# Reading an antibody interface on an acyl carrier protein

The binder, an antibody Fv, covers a largely helical surface of an acyl carrier protein from Actinomadura, where hydrophobic side chains lie among acidic ones. All structures and binding effects here come from computer modelling, not from measurement.

Target: MDGGQAHKLVAQAIERLTPDVDLGTLDDQADLRDELALDSIDFLVFVDMIGKQVGHLIQEYDYPVLTTVGGCVDYLQEQGSGSYVHTWS

Starting design: VH: QVQLQQSGAELVRAGSSVKMSCKASGYTGSGSIYNWVKQRPGQGLEWIGYIVAYDGETSYNEKFKGKTTLTVDRSSSTAYMQLRSLTSEDAAVYFCARFSLERAEDETEYNISWGQGTTLTVSS VL: DIQMTQTTSSLSASLGDRVTISCRASQDVKNRLNWYQQKPDGTVKLLIYYGDMLQSGVPSRFSGSGSGTDYSLTISNLEHEDIATYFCQQYFGKPYTFGGGTKLEIK

The predicted pose of the binder on its target:
Amino acid sequence: MDGGQAHKLVAQAIERLTPDVDLGTLDDQADLRDELALDSIDFLVFVDMIGKQVGHLIQEYDYPVLTTVGGCVDYLQEQGSGSYVHTWS
Amino acid sequence: QVQLQQSGAELVRAGSSVKMSCKASGYTGSGSIYNWVKQRPGQGLEWIGYIVAYDGETSYNEKFKGKTTLTVDRSSSTAYMQLRSLTSEDAAVYFCARFSLERAEDETEYNISWGQGTTLTVSS
Amino acid sequence: DIQMTQTTSSLSASLGDRVTISCRASQDVKNRLNWYQQKPDGTVKLLIYYGDMLQSGVPSRFSGSGSGTDYSLTISNLEHEDIATYFCQQYFGKPYTFGGGTKLEIK
């Protein structure tokens, strides 16, 4: 998926998790756990939301990448082709 | 399916220590966080703390910090809770609850599995 | 500590009924709220996480709602298997705390 779609999906996950946050002010490199006051359980739910968008289980070695908006967007762009279409189209 | 098996009931002398276990088995995923919960007869539930399996981070209810130590063995998918300096106030059922992400057929799913509880009796 | 209050300690209803169990927090918990079911044999399972997210494998007749300080669990079309005690739990602030529980009986 492209960067704009990836950013939209990350924004949707953050909004669902913390509906009062102004997403337009978040630095792409800021730590989401600090900025949104997420503990480890909150972060696990956030990772679940991202995993549902890419359709696979996110491994623990990728969790550090998912701590920033930029990292989440990059992850979704590399992993986020959740569908495959046979040659027909 | 994920199953949590807790160690058996304990009868322990006041003043001593006990260490109980919580083993996850079956289909296991990633991001495991083991929470521990105390339930005394006829009383509500108290959160003791958690330990994050992949980095060892712990968080404790302040009420239990001097009482408990949480550890985890990642290779066996087993979490442990040690209670020290036991008194009659420690007699309770203790649950572990494992928070994780699990592989489903075409997706992932959030999971909280509870163990069956370990009953602790403290003798004088 | 954030106090969680379930003012109804027990509740009696008929098969097929719709019931609502309330949970009030002493401060805004920002949807960091779980609902658990404890069966009479002591077994516990998650029903709802993050205020309104239905756990996989839980029947859709269970639903969560609310925000801020006021949360609810709704059980539609009650069945015998729903005989249990229901707890809310917040995880916005440490220590995490539970409501006192609501015992559901089927008459």

Numbering runs sequentially along each chain. Binder residues carry the prefix VH or VL, and unprefixed residues belong to the target. Each trial modifies the current lead, initially the starting design, and is compared with it.

## Trial 1: VH G31S and VL Y96R

VH Gly31 in CDR-H1 hydrogen-bonds through its backbone to Glu60 and Tyr63. VL Tyr96 in CDR-L3 hydrogen-bonds to Asp39 and rests on Ile41. Predicted affinity falls sharply. The model finds no reliable pose, and either change could be responsible.

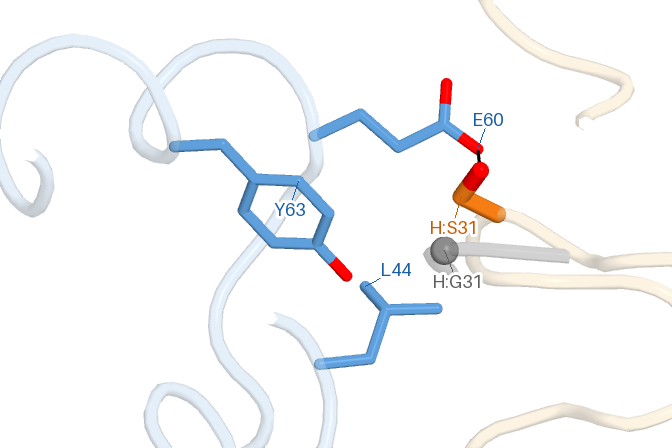
VH G31S near Glu60 and Tyr63, with the old side chain gray, the new one orange and target residues blue. Throughout, dashed lines are the polar contacts of just the one model drawn; only those that persist from model to model count as bonds in the text.

## Trial 2: VH Y54E/R103P

VH Tyr54 in CDR-H2 lies against Glu60 and Tyr63, while VH Arg103 in CDR-H3 grazes Leu57. The variant is predicted to bind far worse. Its placement is uncertain, but glutamate may repel Glu60 and proline may distort the loop.

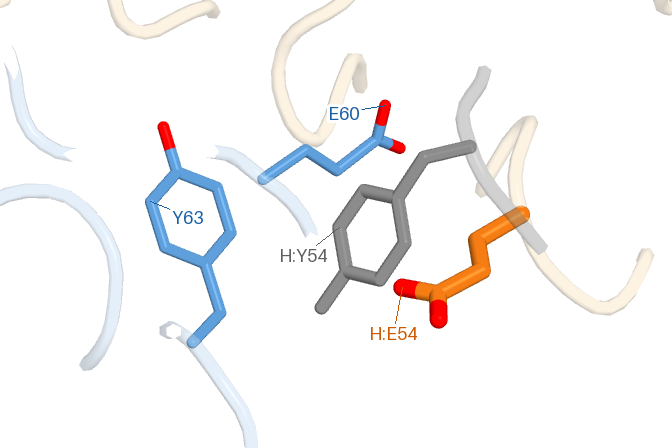
VH Y54E beside Glu60 and Tyr63.

## Trial 3: VH I33T and VL Y96I

VH Ile33 contacts Ser40, Ile41 and Leu44, and VL Tyr96 meets Asp39 and Ile41. The modelled interaction gets much weaker. No dependable pose emerges; these smaller side chains plausibly leave Ile41 poorly covered.

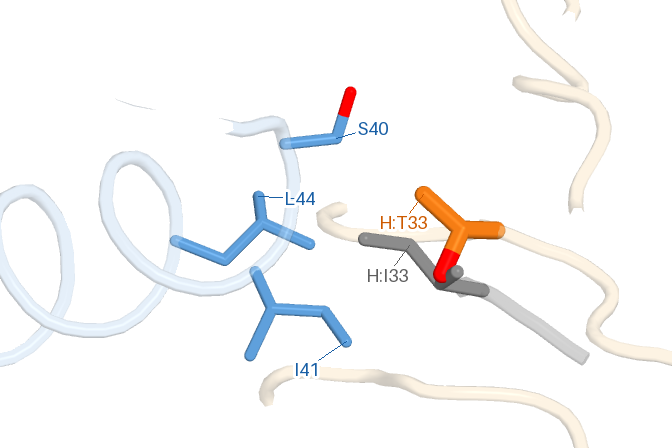
VH I33T with Ser40, Ile41 and Leu44.

## Trial 4: VL Y50N/Y96F

VL Tyr50 in CDR-L2 covers Leu17 and Val45, while VL Tyr96 hydrogen-bonds to Asp39. Predicted affinity falls. VL Asn50 makes no lasting contact, and VL Phe96 keeps Ile41 but lacks the hydroxyl for Asp39. Either loss could matter.

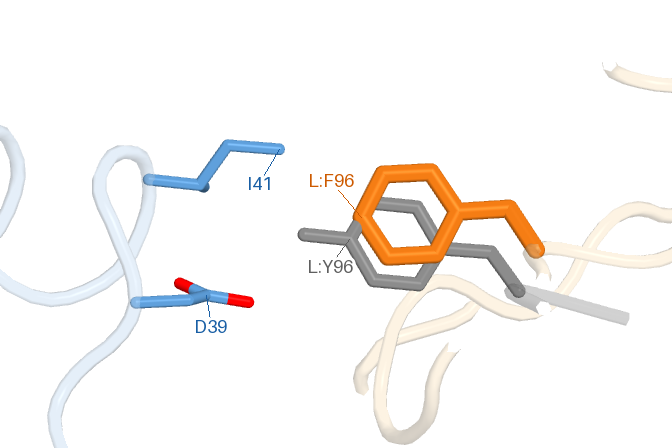
VL Y96F with Asp39 and Ile41.

## Trial 5: VH N35P/Y110R

VH Asn35 only brushes Ile41, whereas VH Tyr110 in CDR-H3 packs against Leu44 and Val45. The pair is predicted to destabilize the complex. VH Arg110 keeps Val45 and forms a salt bridge with Asp48, but leaves Leu44, and VL Tyr91 loses Ile41. Lost packing or strain from proline may outweigh the bridge.

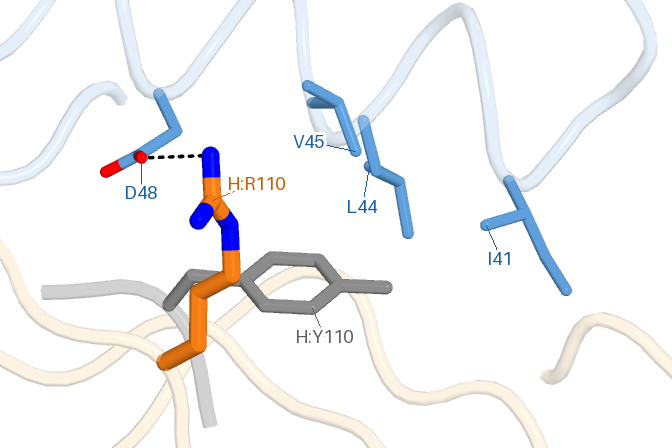
VH Y110R among Ile41, Leu44, Val45 and Asp48.

## Trial 6: VH F99I

VH Phe99, at the base of CDR-H3, sits on Ile41. With isoleucine, the modelled interaction gets stronger, and this becomes the current lead. VH Ile99 reaches both Ile41 and Leu44, although VH Tyr110 gives up Leu44. A compact, branched side chain probably fits this hydrophobic patch better than a flat ring.

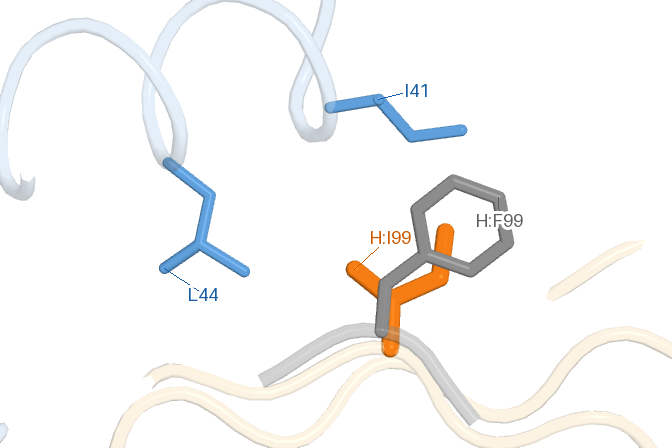
VH F99I against Ile41 and Leu44.

## Trial 7: VH T28S/T108D

VH Thr28 skims Leu57. VH Thr108 in CDR-H3 hydrogen-bonds to Asp48 and, through its backbone, Lys52, and touches His56 and Leu57. The design is predicted to bind worse. VH Ser28 has no consistent contact. VH Asp108 gains a bond to the Leu57 backbone but replaces the Asp48 bond with a like-charge encounter, a likely cost.

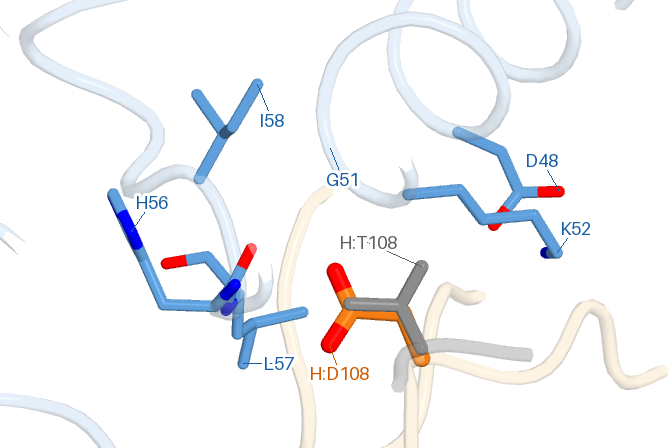
VH T108D with Asp48, Lys52, His56 and Leu57.

## Trial 8: VH S30N/G31D

VH Ser30 touches Leu57 and hydrogen-bonds to Tyr63 and the Ile58 backbone; the VH Gly31 backbone bonds to Glu60 and Tyr63. Predicted affinity drops steeply. VH Asn30 retains those hydrogen bonds to Ile58 and Tyr63, but VH Asp31 loses Tyr63 and brings its charge close to Glu60. Repulsion may contribute, though neither change is isolated.

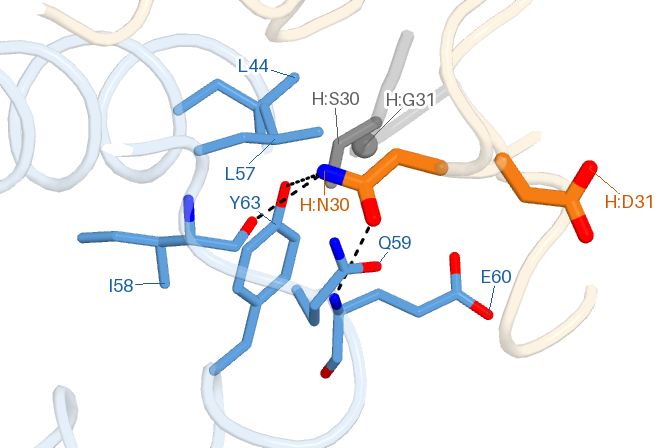
VH S30N/G31D near Ile58, Gln59, Glu60 and Tyr63.

## Trial 9: VH E109T and VL Y91R

VH Glu109 lightly touches Asp48 and Lys52, and VL Tyr91 in CDR-L3 rests on Ile41. Together the changes are predicted to stabilize the complex, and both enter the current lead. VL Arg91 still packs against Ile41 while forming salt bridges with Asp39 and Asp42. VH Thr109 stays peripheral but removes a negative charge near Asp48, which VH Tyr110 now contacts. Both changes plausibly suit this acidic surface, so the credit cannot be divided.

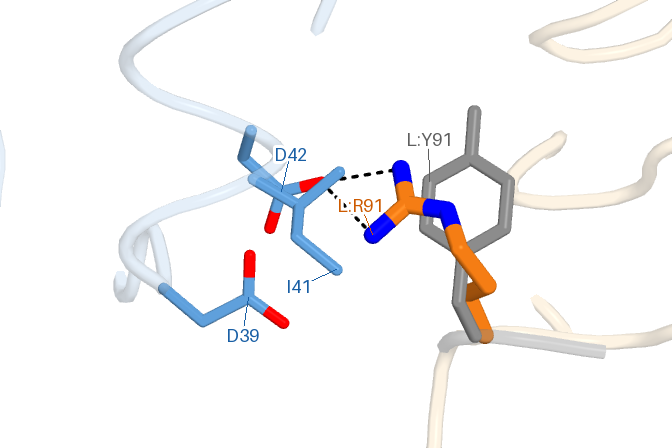
VL Y91R with Asp39, Ile41 and Asp42.

## Trial 10: VH G31D/E107G

VH Gly31 has its backbone bonds to Glu60 and Tyr63, and VH Glu107 grazes Lys52. Predicted affinity holds about level, and the current lead stays. VH Asp31 merely packs against Glu60, while VH Ser30 trades Leu57, Ile58 and Tyr63 for Gln59. VH Gly107 brushes Gly55, His56 and Leu57. Aspartate is thus tolerated in this combination, perhaps because another acid is removed.

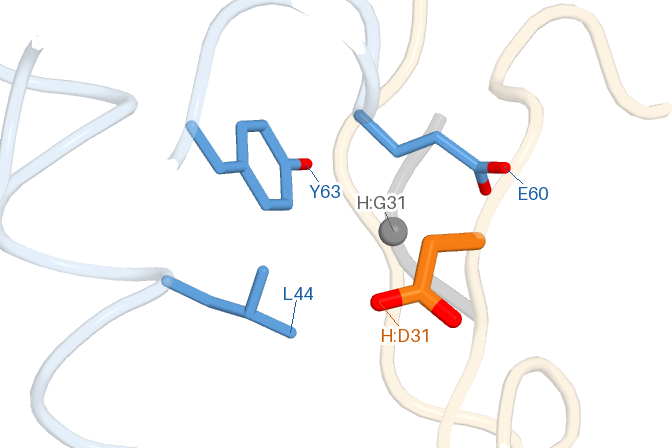
VH G31D with Leu44, Glu60 and Tyr63.

## Trial 11: VL K30R/N31W

In CDR-L1, VL Lys30 forms a salt bridge with Asp20, and VL Asn31 skims Pro19. The modelled interaction is essentially unchanged, and neither change is kept. VL Arg30 preserves the bridge and VL Trp31 packs against Pro19, but contacts to Asp42 and Asp48 disappear elsewhere, possibly cancelling any gain.

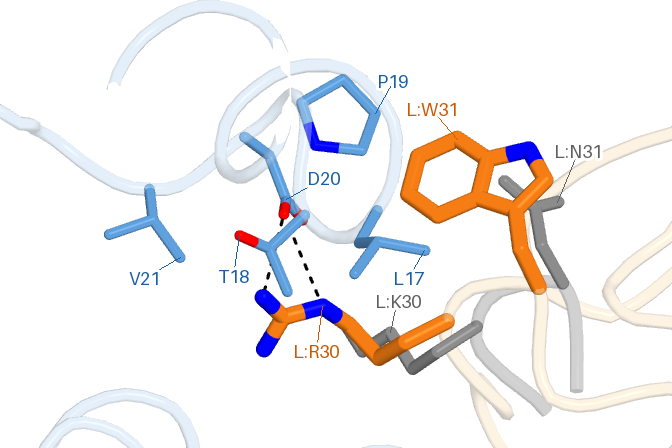
VL K30R/N31W beside Pro19 and Asp20.

## Trial 12: VH I99R and VL D52T

VH Ile99 contacts Ile41, and VL Asp52 in CDR-L2 forms a salt bridge with Arg16. This variant is predicted to bind much worse. It has no trustworthy pose, but burying a charge at Ile41 and removing the partner of Arg16 could each be costly.

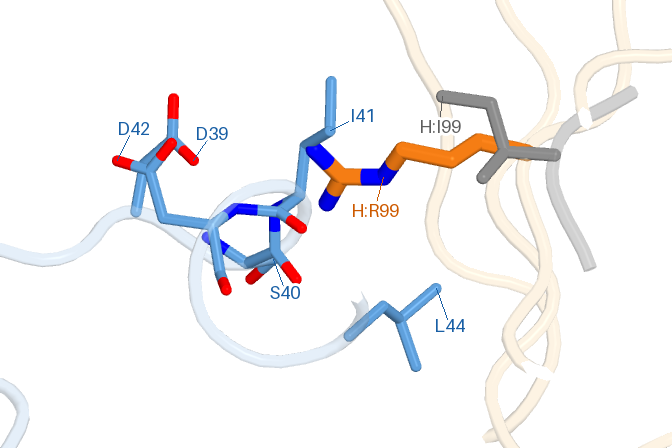
VH I99R laid onto the earlier design's pose, near Asp39, Ile41, Asp42 and Leu44.

## Trial 13: VH G31Y

Tyrosine alone replaces VH Gly31, whose backbone bonds to Glu60 and Tyr63. The modelled interaction gets weaker. VH Tyr31 packs against both but keeps only the Glu60 bond, and VH Ser30 shifts from Leu57, Ile58 and Tyr63 to Glu60. A side chain here seems to displace the loop, although similar losses are tolerated in trial 10.

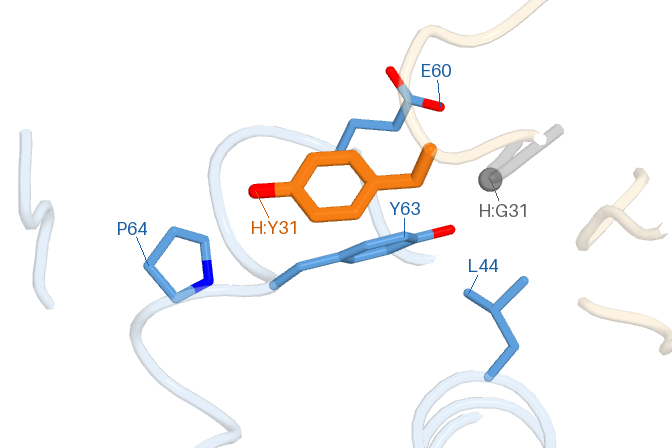
VH G31Y with Glu60, Tyr63 and Pro64.

## Trial 14: VH L101K

VH Leu101 in CDR-H3 nestles against Leu44, Val47 and Asp48. Lysine is predicted to destabilize the complex severely. The model cannot place the variant with confidence. Despite the nearby acid, this site probably needs a hydrophobic side chain.

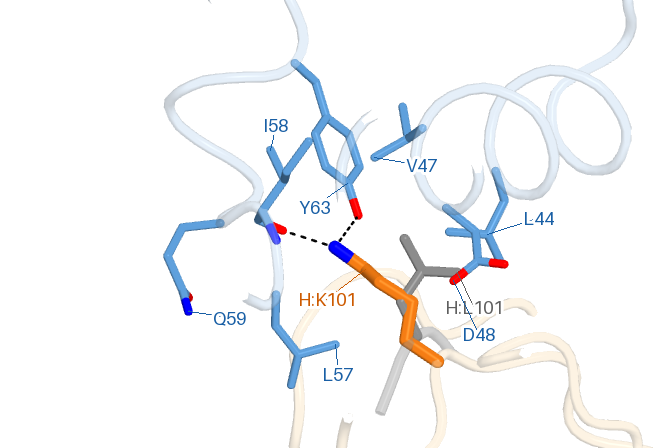
VH L101K among Leu44, Val47 and Asp48.

## Trial 15: VH G31N

Asparagine takes the place of VH Gly31, the backbone partner of Glu60 and Tyr63. Predicted affinity falls a long way. VH Asn31 packs against both but loses the Tyr63 bond, and VH Ser30 again lets go of Leu57, Ile58 and Tyr63. The contacts do not explain why this costs more than tyrosine.

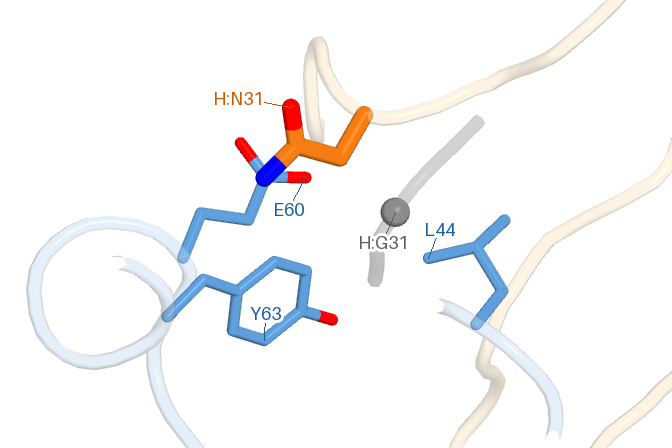
VH G31N with Leu44, Glu60 and Tyr63.

## Trial 16: VH S30F/Y54F

VH Ser30 touches Leu57 and bonds to Ile58 and Tyr63, while VH Tyr54 leans on Glu60. The result is predicted to bind worse. VH Phe54 keeps its contact, and VH Phe30 packs against Leu57, Gln59 and Glu60 without the hydrogen bonds. Added packing apparently fails to replace the polar contacts.

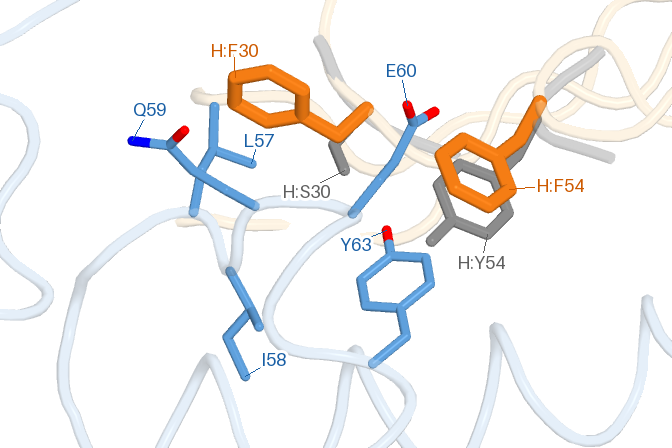
VH S30F/Y54F with Leu57, Ile58, Glu60 and Tyr63.

## Trial 17: VH S30T/V52I

VH Ser30 hydrogen-bonds to Ile58 and Tyr63, and VH Val52 in CDR-H2 grazes Ser40. Predicted affinity hardly moves, so the current lead stands. VH Thr30 preserves both bonds and VH Ile52 remains marginal. Threonine's hydroxyl probably does the same job as serine's.

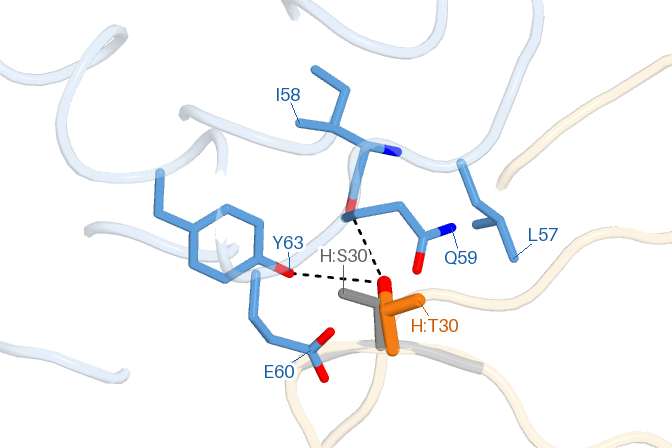
VH S30T with Leu57, Ile58, Glu60 and Tyr63.

## Trial 18: VH D106G/E107I

In CDR-H3, VH Asp106 brushes Gly55 and VH Glu107 brushes Lys52. The modelled interaction gets stronger, and both changes join the current lead. VH Gly106 remains marginal and VH Ile107 makes no persistent contact, while VH Thr108 gains packing against Lys52. Direct contacts explain little; shedding negative charge near an acidic target, or freeing the loop, may help.

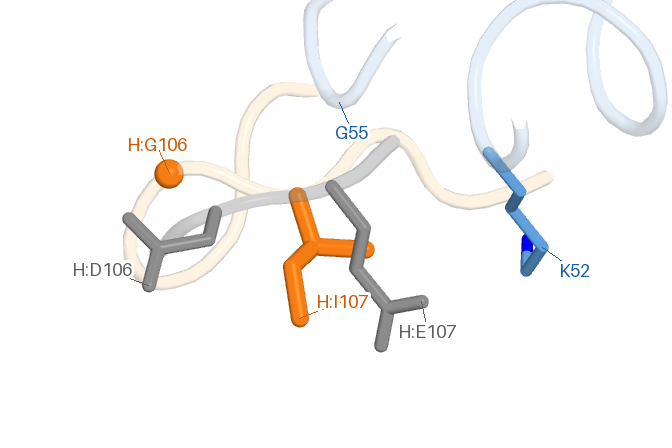
VH D106G/E107I near Lys52 and Gly55.

## What the predictions favor

The best design carries VH F99I/D106G/E107I/E109T and VL Y91R. It has a confidently modelled interface and is predicted to bind far better than the start.

Final design: VH: QVQLQQSGAELVRAGSSVKMSCKASGYTGSGSIYNWVKQRPGQGLEWIGYIVAYDGETSYNEKFKGKTTLTVDRSSSTAYMQLRSLTSEDAAVYFCARISLERAEGITTYNISWGQGTTLTVSS VL: DIQMTQTTSSLSASLGDRVTISCRASQDVKNRLNWYQQKPDGTVKLLIYYGDMLQSGVPSRFSGSGSGTDYSLTISNLEHEDIATYFCQQRFGKPYTFGGGTKLEIK

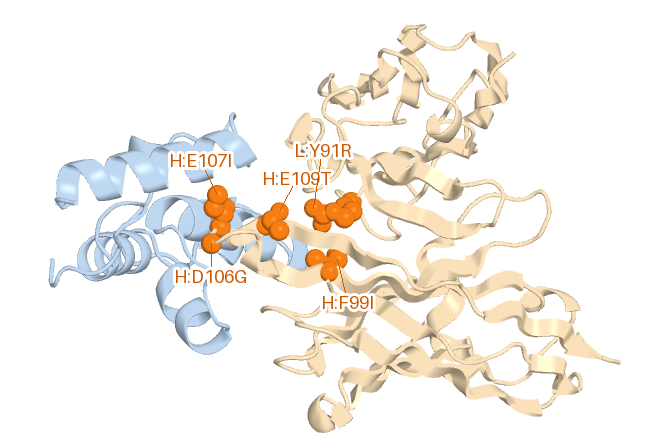
The final complex, with the target pale blue, the binder pale orange and side chains that differ from the start as orange spheres.

The predictions favor hydrophobic cover for Ile41, Leu44, Val45 and Val47, supplied by VH Ile33, VH Ile99, VH Leu101, VH Tyr110 and VL Tyr50. The strongest single-change evidence is for isoleucine at VH 99 and leucine over lysine at VH 101.

Around that core, they favor matched charges: VL Arg91 for Asp39 and Asp42, VL Arg32 for Asp42, lysine or arginine at VL 30 for Asp20, and VL Asp52 for Arg16. Hydroxyl groups suit VH 30, VH 108 and VL 96, and glycine remains the safest choice at VH 31. Most of these preferences rest on paired changes or persistent contacts, so they are less certain.

They argue against placing charges in the hydrophobic core, pointing acids at Asp48 or Glu60, and trading established hydrogen bonds for bulk.